# Fitting a helical minibinder to a DUF3077 protein from Pseudomonas

The site on this Pseudomonas DUF3077 domain-containing protein posed a problem of mixed chemistry. Its largely helical surface set leucine, isoleucine and valine among amides, histidines and charged side chains. A partner had to cover the nonpolar groups without depriving their polar neighbors of hydrogen bonds.

Target sequence: MDFGSHELEGDAVFSIKADVGLMEGIGLATGLTEGIHQLVHRLQLAANMGETIRTNELRALAFLVDAANTLNRRAQVALEKWEVQP

Starting 92-residue minibinder: MSLSERFKEIEERIEKIEKIADLIDKVEEKAKKSGKVDDEILKKIKKYALEMIKAILEAIEKLDAESVKKAAEIVDEKAEIVKELAEIVLSS

Computed backbone of the complex, before any changes:
């Protein structure tokens, strides 16, 4: 399952390897989401103190959010296929 | 709202956030050329973009229909405000 910019932009350079286990992928999404929260919080505090948010920081956060969502979606697809099989 | 629909709503808003980052680059480039752009407009645009990221992150974590709808509303509202502010800069 691919992520990391859209194919229309020519930048879809990342995918989740097929051998990543279901529980491993869920754990990665959880850890990544926690890290993103910490980064967002730090940037909010810095901005409230008058520091400039860099656009590439926003791009990096959007990429990380995309990755976390992709891991979650992959997990859901796997669970749905399991439910269909007796 | 199905779980598949929730993922689609989230993905669409991630794409919108990425397009907002591209718009911010254009605004910063225009501001650099003109030398007269209000720094507070740039700061506000970037703060709104961060709020959009935070909202979609909460939808990803909770993944319930209410959280996804709330995040979509926040992202769409803030994106429109950013576009309006960006147009002021780009048309100056």
């Amino acid at each position: 399952m691919d992520f990391g910019s859209h194919e229309l932009e020519g930048d879809a350079v990342f995918s989740i390897k097929a051998d990543v286990g279901l529980m491993e992928g869920i754990g990665l999404a959880t850890g990544l989401t926690e890290g993103i929260h910490q980064l967002v919080h730090r940037l909010q505090l810095a901005a409230n103190m008058g520091e400039t948010i860099r656009t590439n920081e926003l791009r990096a956060l959007a990429f990380l959010v995309d990755a976390a969502n992709t891991l979650n979606r992959r997990a859901q697809v796997a669970l749905e296929k399991w439910e269909v099989q007796p | 709202m199905s779980l598949s629909e929730r993922f689609k709503e989230i993905e669409e808003r991630i794409e919108k956030i990425e397009k907002i980052a591209d718009l911010i680059d254009k605004v910063e480039e225009k501001a650099k050329k003109s030398g007269k752009v209000d720094d507070e407009i740039l700061k506000k645009i970037k703060k709104y973009a961060l709020e959009m990221i935070k909202a979609i992150l909460e939808a990803i974590e909770k993944l319930d229909a209410e959280s996804v709808k709330k995040a979509a509303e926040i992202v769409d509202e803030k994106a429109e405000i950013v576009k309006e502010l960006a147009e002021i800069v780009l048309s100056s």

The binder met the target through its first two helices. All structures and outcomes described here were computed, and none was measured.

## Step 1: E9L

Binder Glu9, on helix 1, had no lasting contact with the target. With leucine in its place, the prediction was essentially unchanged. Leu9 also stayed clear of the interface, and the edit was not kept.

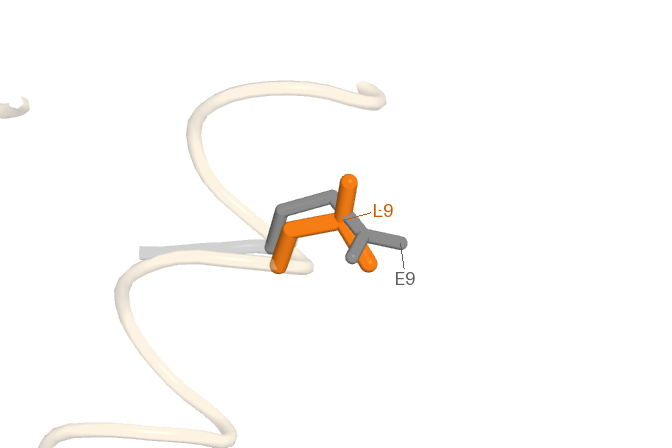
E9L, with the old side chain gray and the new one orange; target residues, blue in the close-ups, are too distant to appear here. These views use one predicted model apiece and draw its polar contacts as dashes; the text counts only contacts that most of the models share.

## Step 2: L50M

Binder Leu50, on helix 2, nestled among target Val40, Leu43, Gln44, Ile53 and Leu58. Methionine brought a large predicted loss, and the binder could no longer be placed reliably. This mostly nonpolar patch probably suited a compact, branched side chain better than a longer, flexible one.

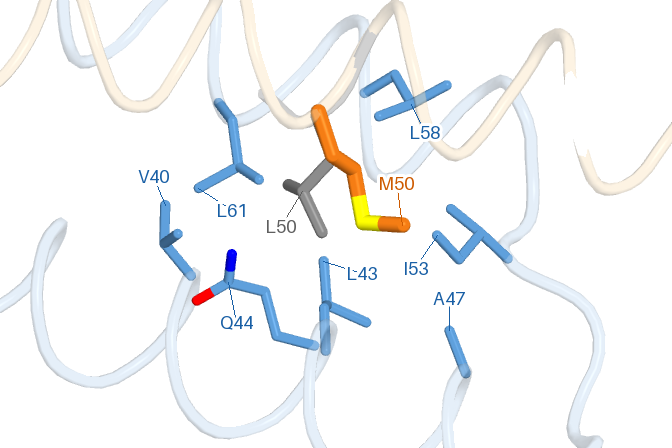
L50M, laid onto the earlier pose, with target Val40, Leu43, Gln44, Ala47, Ile53, Leu58 and Leu61.

## Step 3: E28L

Binder Glu28, on helix 1, hydrogen-bonded to target Thr55. Leucine there was predicted to destabilize the complex. It only grazed Thr55, and binder Lys47 lost its contacts with target Ala47 and Asn48. A hydrocarbon side chain cannot accept a hydrogen bond, which was the likely cost.

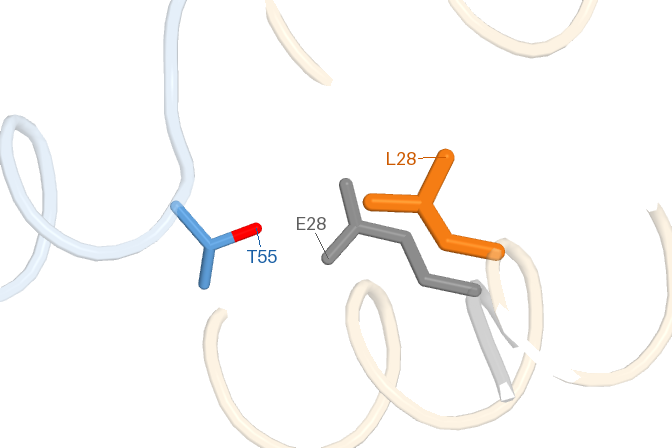
E28L beside target Thr55.

## Step 4: K69L

Binder Lys69 lay on helix 3, without steady contact with the target. The leucine variant came out ahead in the prediction and became the best design so far. Leu69 made no steady contact either, so the interface did not explain the gain; an effect on the binder's own fold was one possibility.

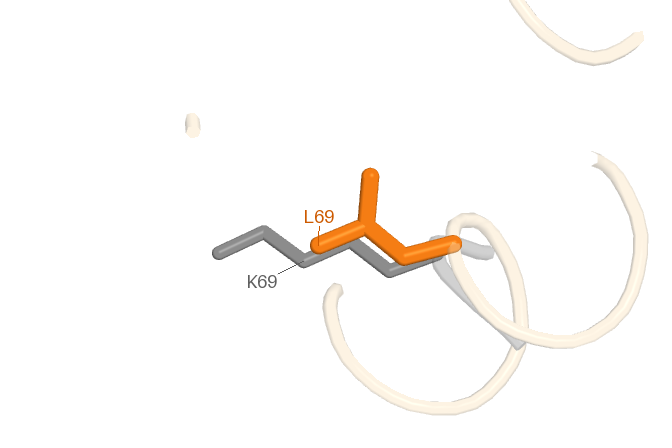
K69L, with no target residue near enough to draw.

## Step 5: E61N

Binder Glu61, on helix 2, rested against target Thr33 and hydrogen-bonded to His37. Asparagine was inferior by the score to the best design so far. Asn61 merely brushed Thr33 and made no bond to His37. Although still polar, it was probably too short to span the gap.

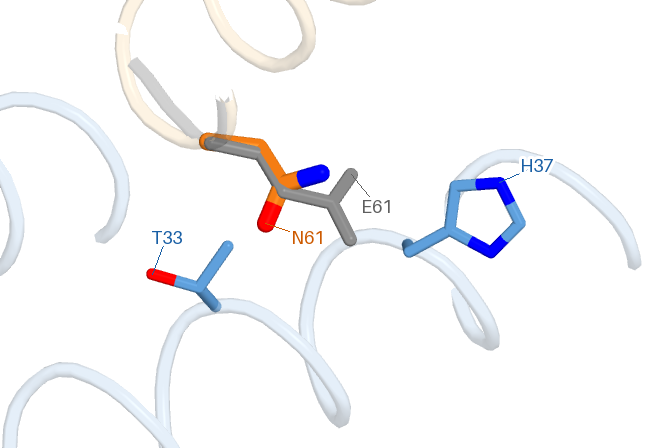
E61N with target Thr33 and His37.

## Step 6: I56F

Binder Ile56, on helix 2, lay at the edge of contact with target Val65. Phenylalanine was predicted to destabilize the complex severely, and no dependable binding arrangement emerged. So slight an original contact explained little, but the rigid ring may have crowded the interface or the binder's own helices.

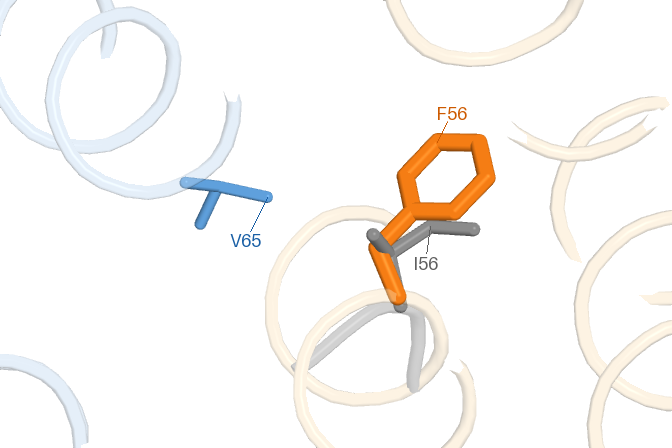
I56F near target Val65.

## Step 7: E11G

Binder Glu11, on helix 1, lay against target Arg73 and formed a salt bridge with it. Glycine gave a predicted loss. Only a faint contact with target Asn69 remained. The edit likely cost both a partner for the arginine and some helical stability, since glycine makes the backbone more flexible.

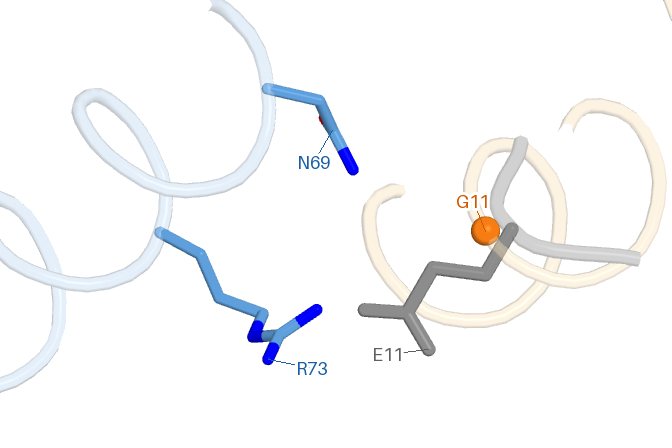
E11G with target Asn69 and Arg73.

## Step 8: E61G

This edit removed the side chain of binder Glu61, which touched target Thr33 and bonded to His37. The variant came out far behind in the prediction, with its position on the target uncertain. Glycine presumably compounded the loss of reach seen with asparagine by also loosening helix 2.

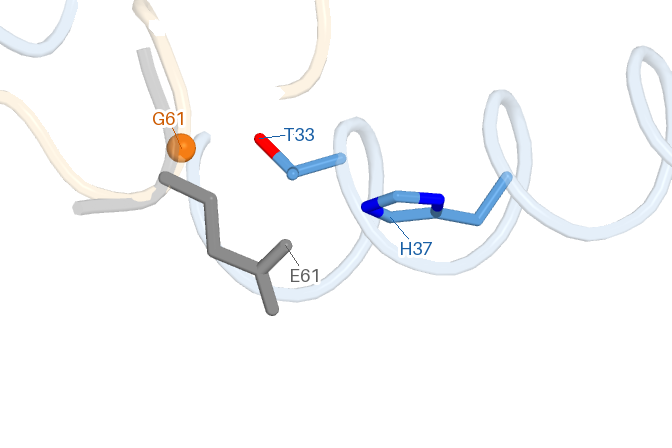
E61G, laid onto the earlier pose, with target Thr33 and His37.

## Step 9: D22T

Binder Asp22, on helix 1, formed a salt bridge with target Arg59. Threonine was inferior by the score. Thr22 scarcely reached the arginine, suggesting that a neutral hydroxyl was a poor substitute for the carboxylate, even with binder Asp25 nearby.

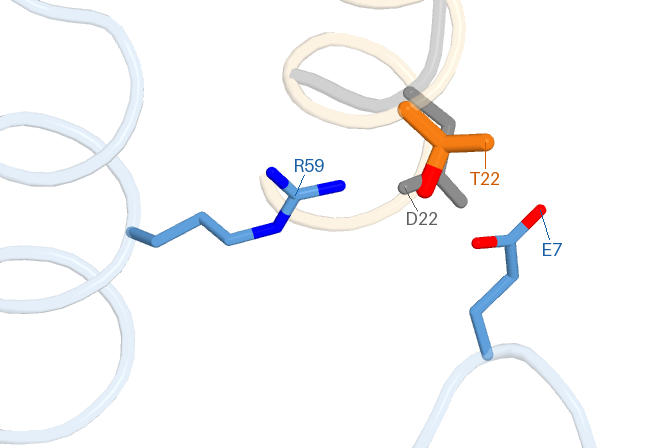
D22T with target Glu7 and Arg59.

## Step 10: E11Q

Glutamine replaced binder Glu11, the salt-bridge partner of target Arg73. The prediction held about level, and the design kept glutamate. Gln11 hydrogen-bonded to Arg73, so a polar group with the same reach apparently sufficed without the charge.

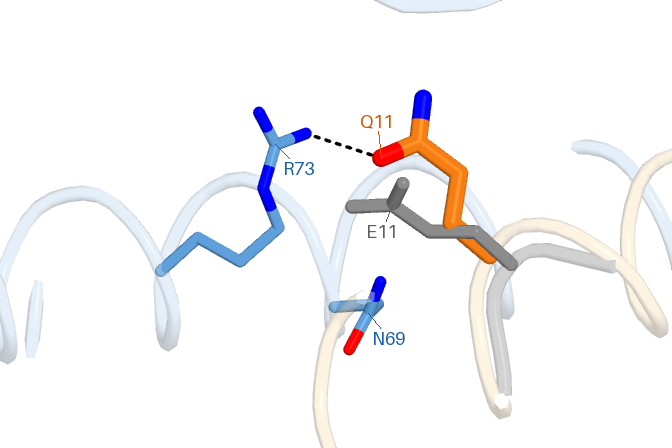
E11Q with target Asn69 and Arg73.

## Step 11: I24G

Binder Ile24, on helix 1, leaned on target Thr55. Glycine produced a large predicted loss and left the docking unresolved. That modest contact seemed insufficient to explain the result; removing a bulky nonpolar side chain may also have weakened the binder's helix and internal packing.

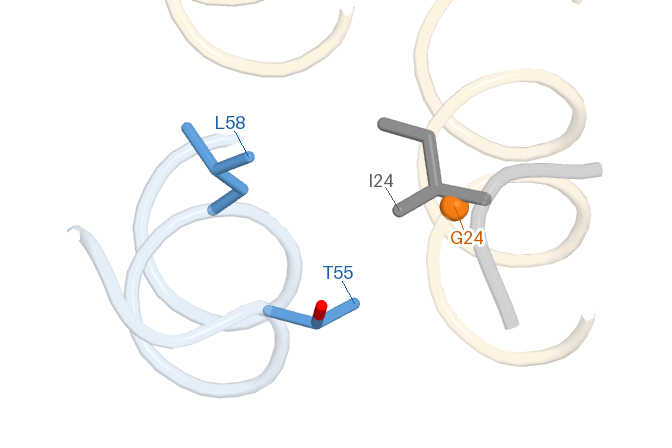
I24G with target Thr55 and Leu58.

## Step 12: I14A

Binder Ile14, on helix 1, covered target Val65, Asp66 and Asn69. Alanine came out behind in the prediction. Ala14 retained only Asp66, and binder Leu50 lost touch with target Ile53. Binder Ile17 and Glu18 now met target Ala62, and binder Ile56 settled against Val65, but these adjustments apparently could not replace isoleucine's bulk.

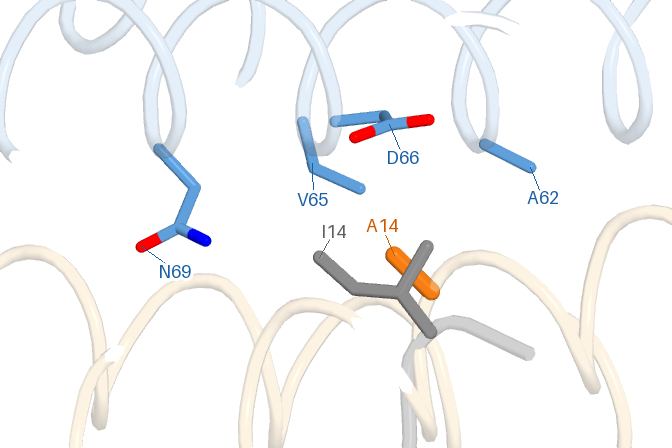
I14A with target Ala62, Val65, Asp66 and Asn69.

## Step 13: E28T

Threonine replaced binder Glu28, the hydrogen-bond partner of target Thr55. The edit was predicted to destabilize the complex. The binder shifted, and Thr28 bonded to target Trp82 instead. Binder Leu3, Phe7 and Ile10 lost contact with target Gln76, Arg73 and Asn69, respectively. Together with the leucine result, this suggested that holding Thr55 required both length and polarity.

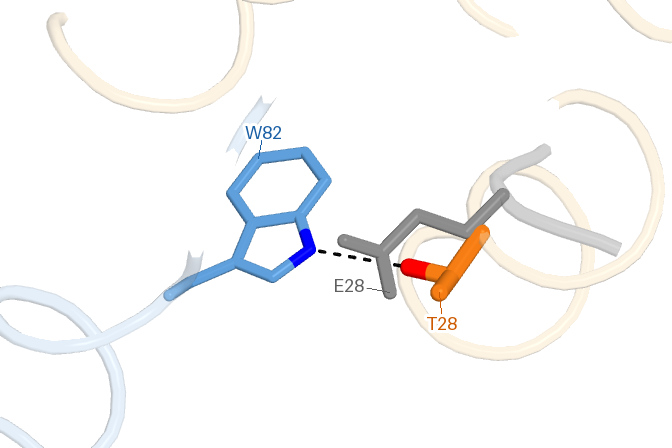
E28T with target Trp82, the old binder laid onto the new pose.

## Step 14: K54F

Binder Lys54, on helix 2, lay against target Val40. Phenylalanine made no appreciable difference to the prediction and was not adopted. The ring kept Val40 and added target His37. Lysine's hydrocarbon stem had perhaps already supplied the packing that was useful here.

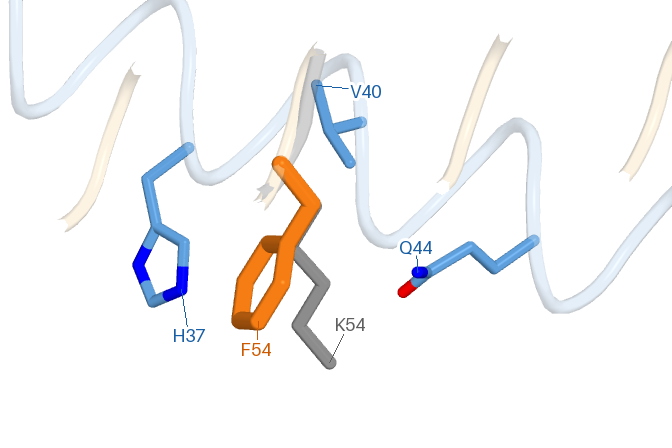
K54F with target His37, Val40 and Gln44.

## Step 15: A21L

Binder Ala21, on helix 1, touched target Arg59. Leucine delivered a predicted gain and was carried forward in the best design so far. Leu21 packed against target Leu58 as well as Arg59, and its backbone hydrogen-bonded to the arginine. Binder Glu11 gained a bond to target Asn69, while binder Ile24 and Ala49 lost contact with target Thr55 and Leu58, respectively. The larger side chain probably filled nonpolar space that alanine had left open.

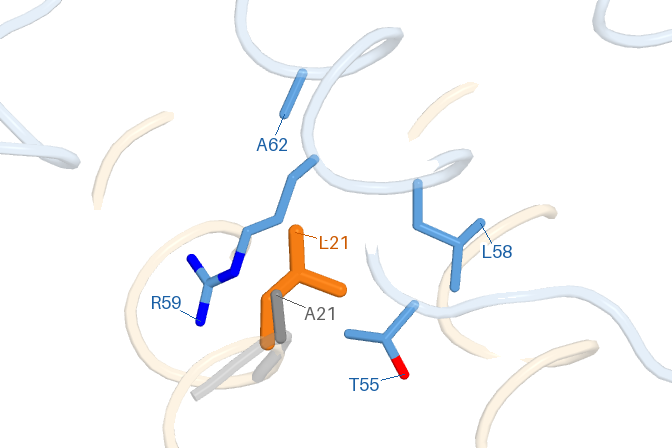
A21L with target Thr55, Leu58, Arg59 and Ala62.

## Step 16: F7I

Binder Phe7, on helix 1, spread across target Asn72, Arg73 and Gln76. Isoleucine was far inferior by the score, and the complex had no well-defined arrangement. Flat rings can stack against amide and guanidinium groups, which a smaller aliphatic side chain probably could not imitate.

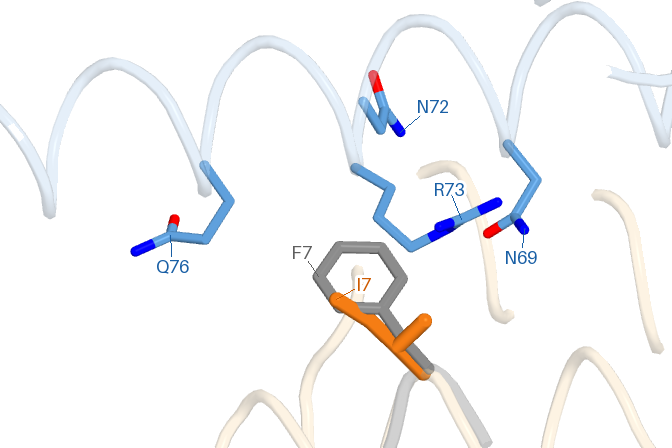
F7I, laid onto the earlier pose, with target Asn69, Asn72, Arg73 and Gln76.

## Step 17: E11L

Binder Glu11 now bonded to target Asn69 while retaining its packing and salt bridge with Arg73. Leucine led to a predicted loss. It only skimmed target Asp66, Asn69 and Arg73. Since glutamine had been tolerated and glycine had not, hydrogen bonding appeared to matter more here than bulk or charge.

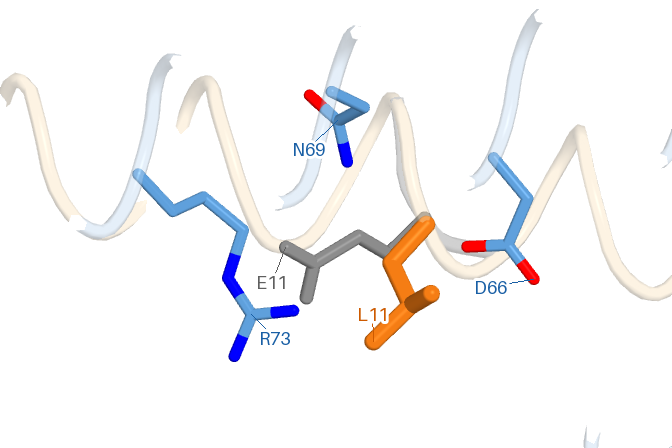
E11L with target Asp66, Asn69 and Arg73.

## Step 18: K46F

Binder Lys46, on helix 2, hydrogen-bonded to the backbone of target Ile53 and lay along Ile53 and Leu58. Phenylalanine came out far behind in the prediction, with no trustworthy placement of the binder. Lysine combines a flexible nonpolar stem with a hydrogen-bond donor; the ring lacked the donor and may have fitted poorly against this target loop.

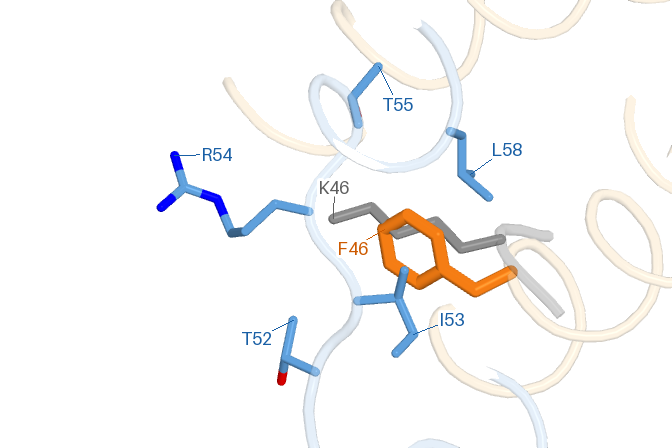
K46F with target Thr52, Ile53, Arg54, Thr55 and Leu58.

## The design with K69L and A21L

The best design overall carried K69L and A21L. It was far superior to the start by the score, and its interface was predicted with confidence.

Final sequence: MSLSERFKEIEERIEKIEKILDLIDKVEEKAKKSGKVDDEILKKIKKYALEMIKAILEAIEKLDAESVLKAAEIVDEKAEIVKELAEIVLSS

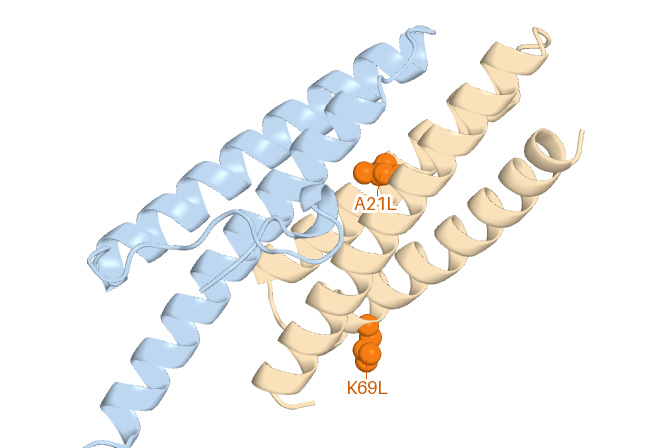
The final complex, with the target pale blue, the binder pale orange and the side chains of K69L and A21L as orange spheres.

## What the predictions favored at this site

The predictions favored closely fitted nonpolar side chains: binder Leu50 in the patch around target Val40, Leu43, Ile53 and Leu58, Leu21 against target Leu58 and Arg59, and Ile14 over target Val65. The polar surface of target Asn72, Arg73 and Gln76 was best served by the aromatic ring of binder Phe7. Isoleucine remained preferable at binder positions 24 and 56, and leucine at 69, possibly for the sake of the fold.

The favored polar groups had enough reach to meet their partners: glutamate or glutamine at binder position 11 for target Arg73, Asp22 for target Arg59, Glu28 for target Thr55, and Lys46 for the backbone of target Ile53. Glutamate was also preferred at binder position 61, beside target Thr33, although its bond to His37 was absent from the final model.

The predictions argued against glycine in the interface helices, against shortening these polar side chains or making them nonpolar, and against rings at binder positions 46 and 56. Added bulk helped at position 21 but was neutral at 54, so an extra contact alone did not ensure a predicted gain.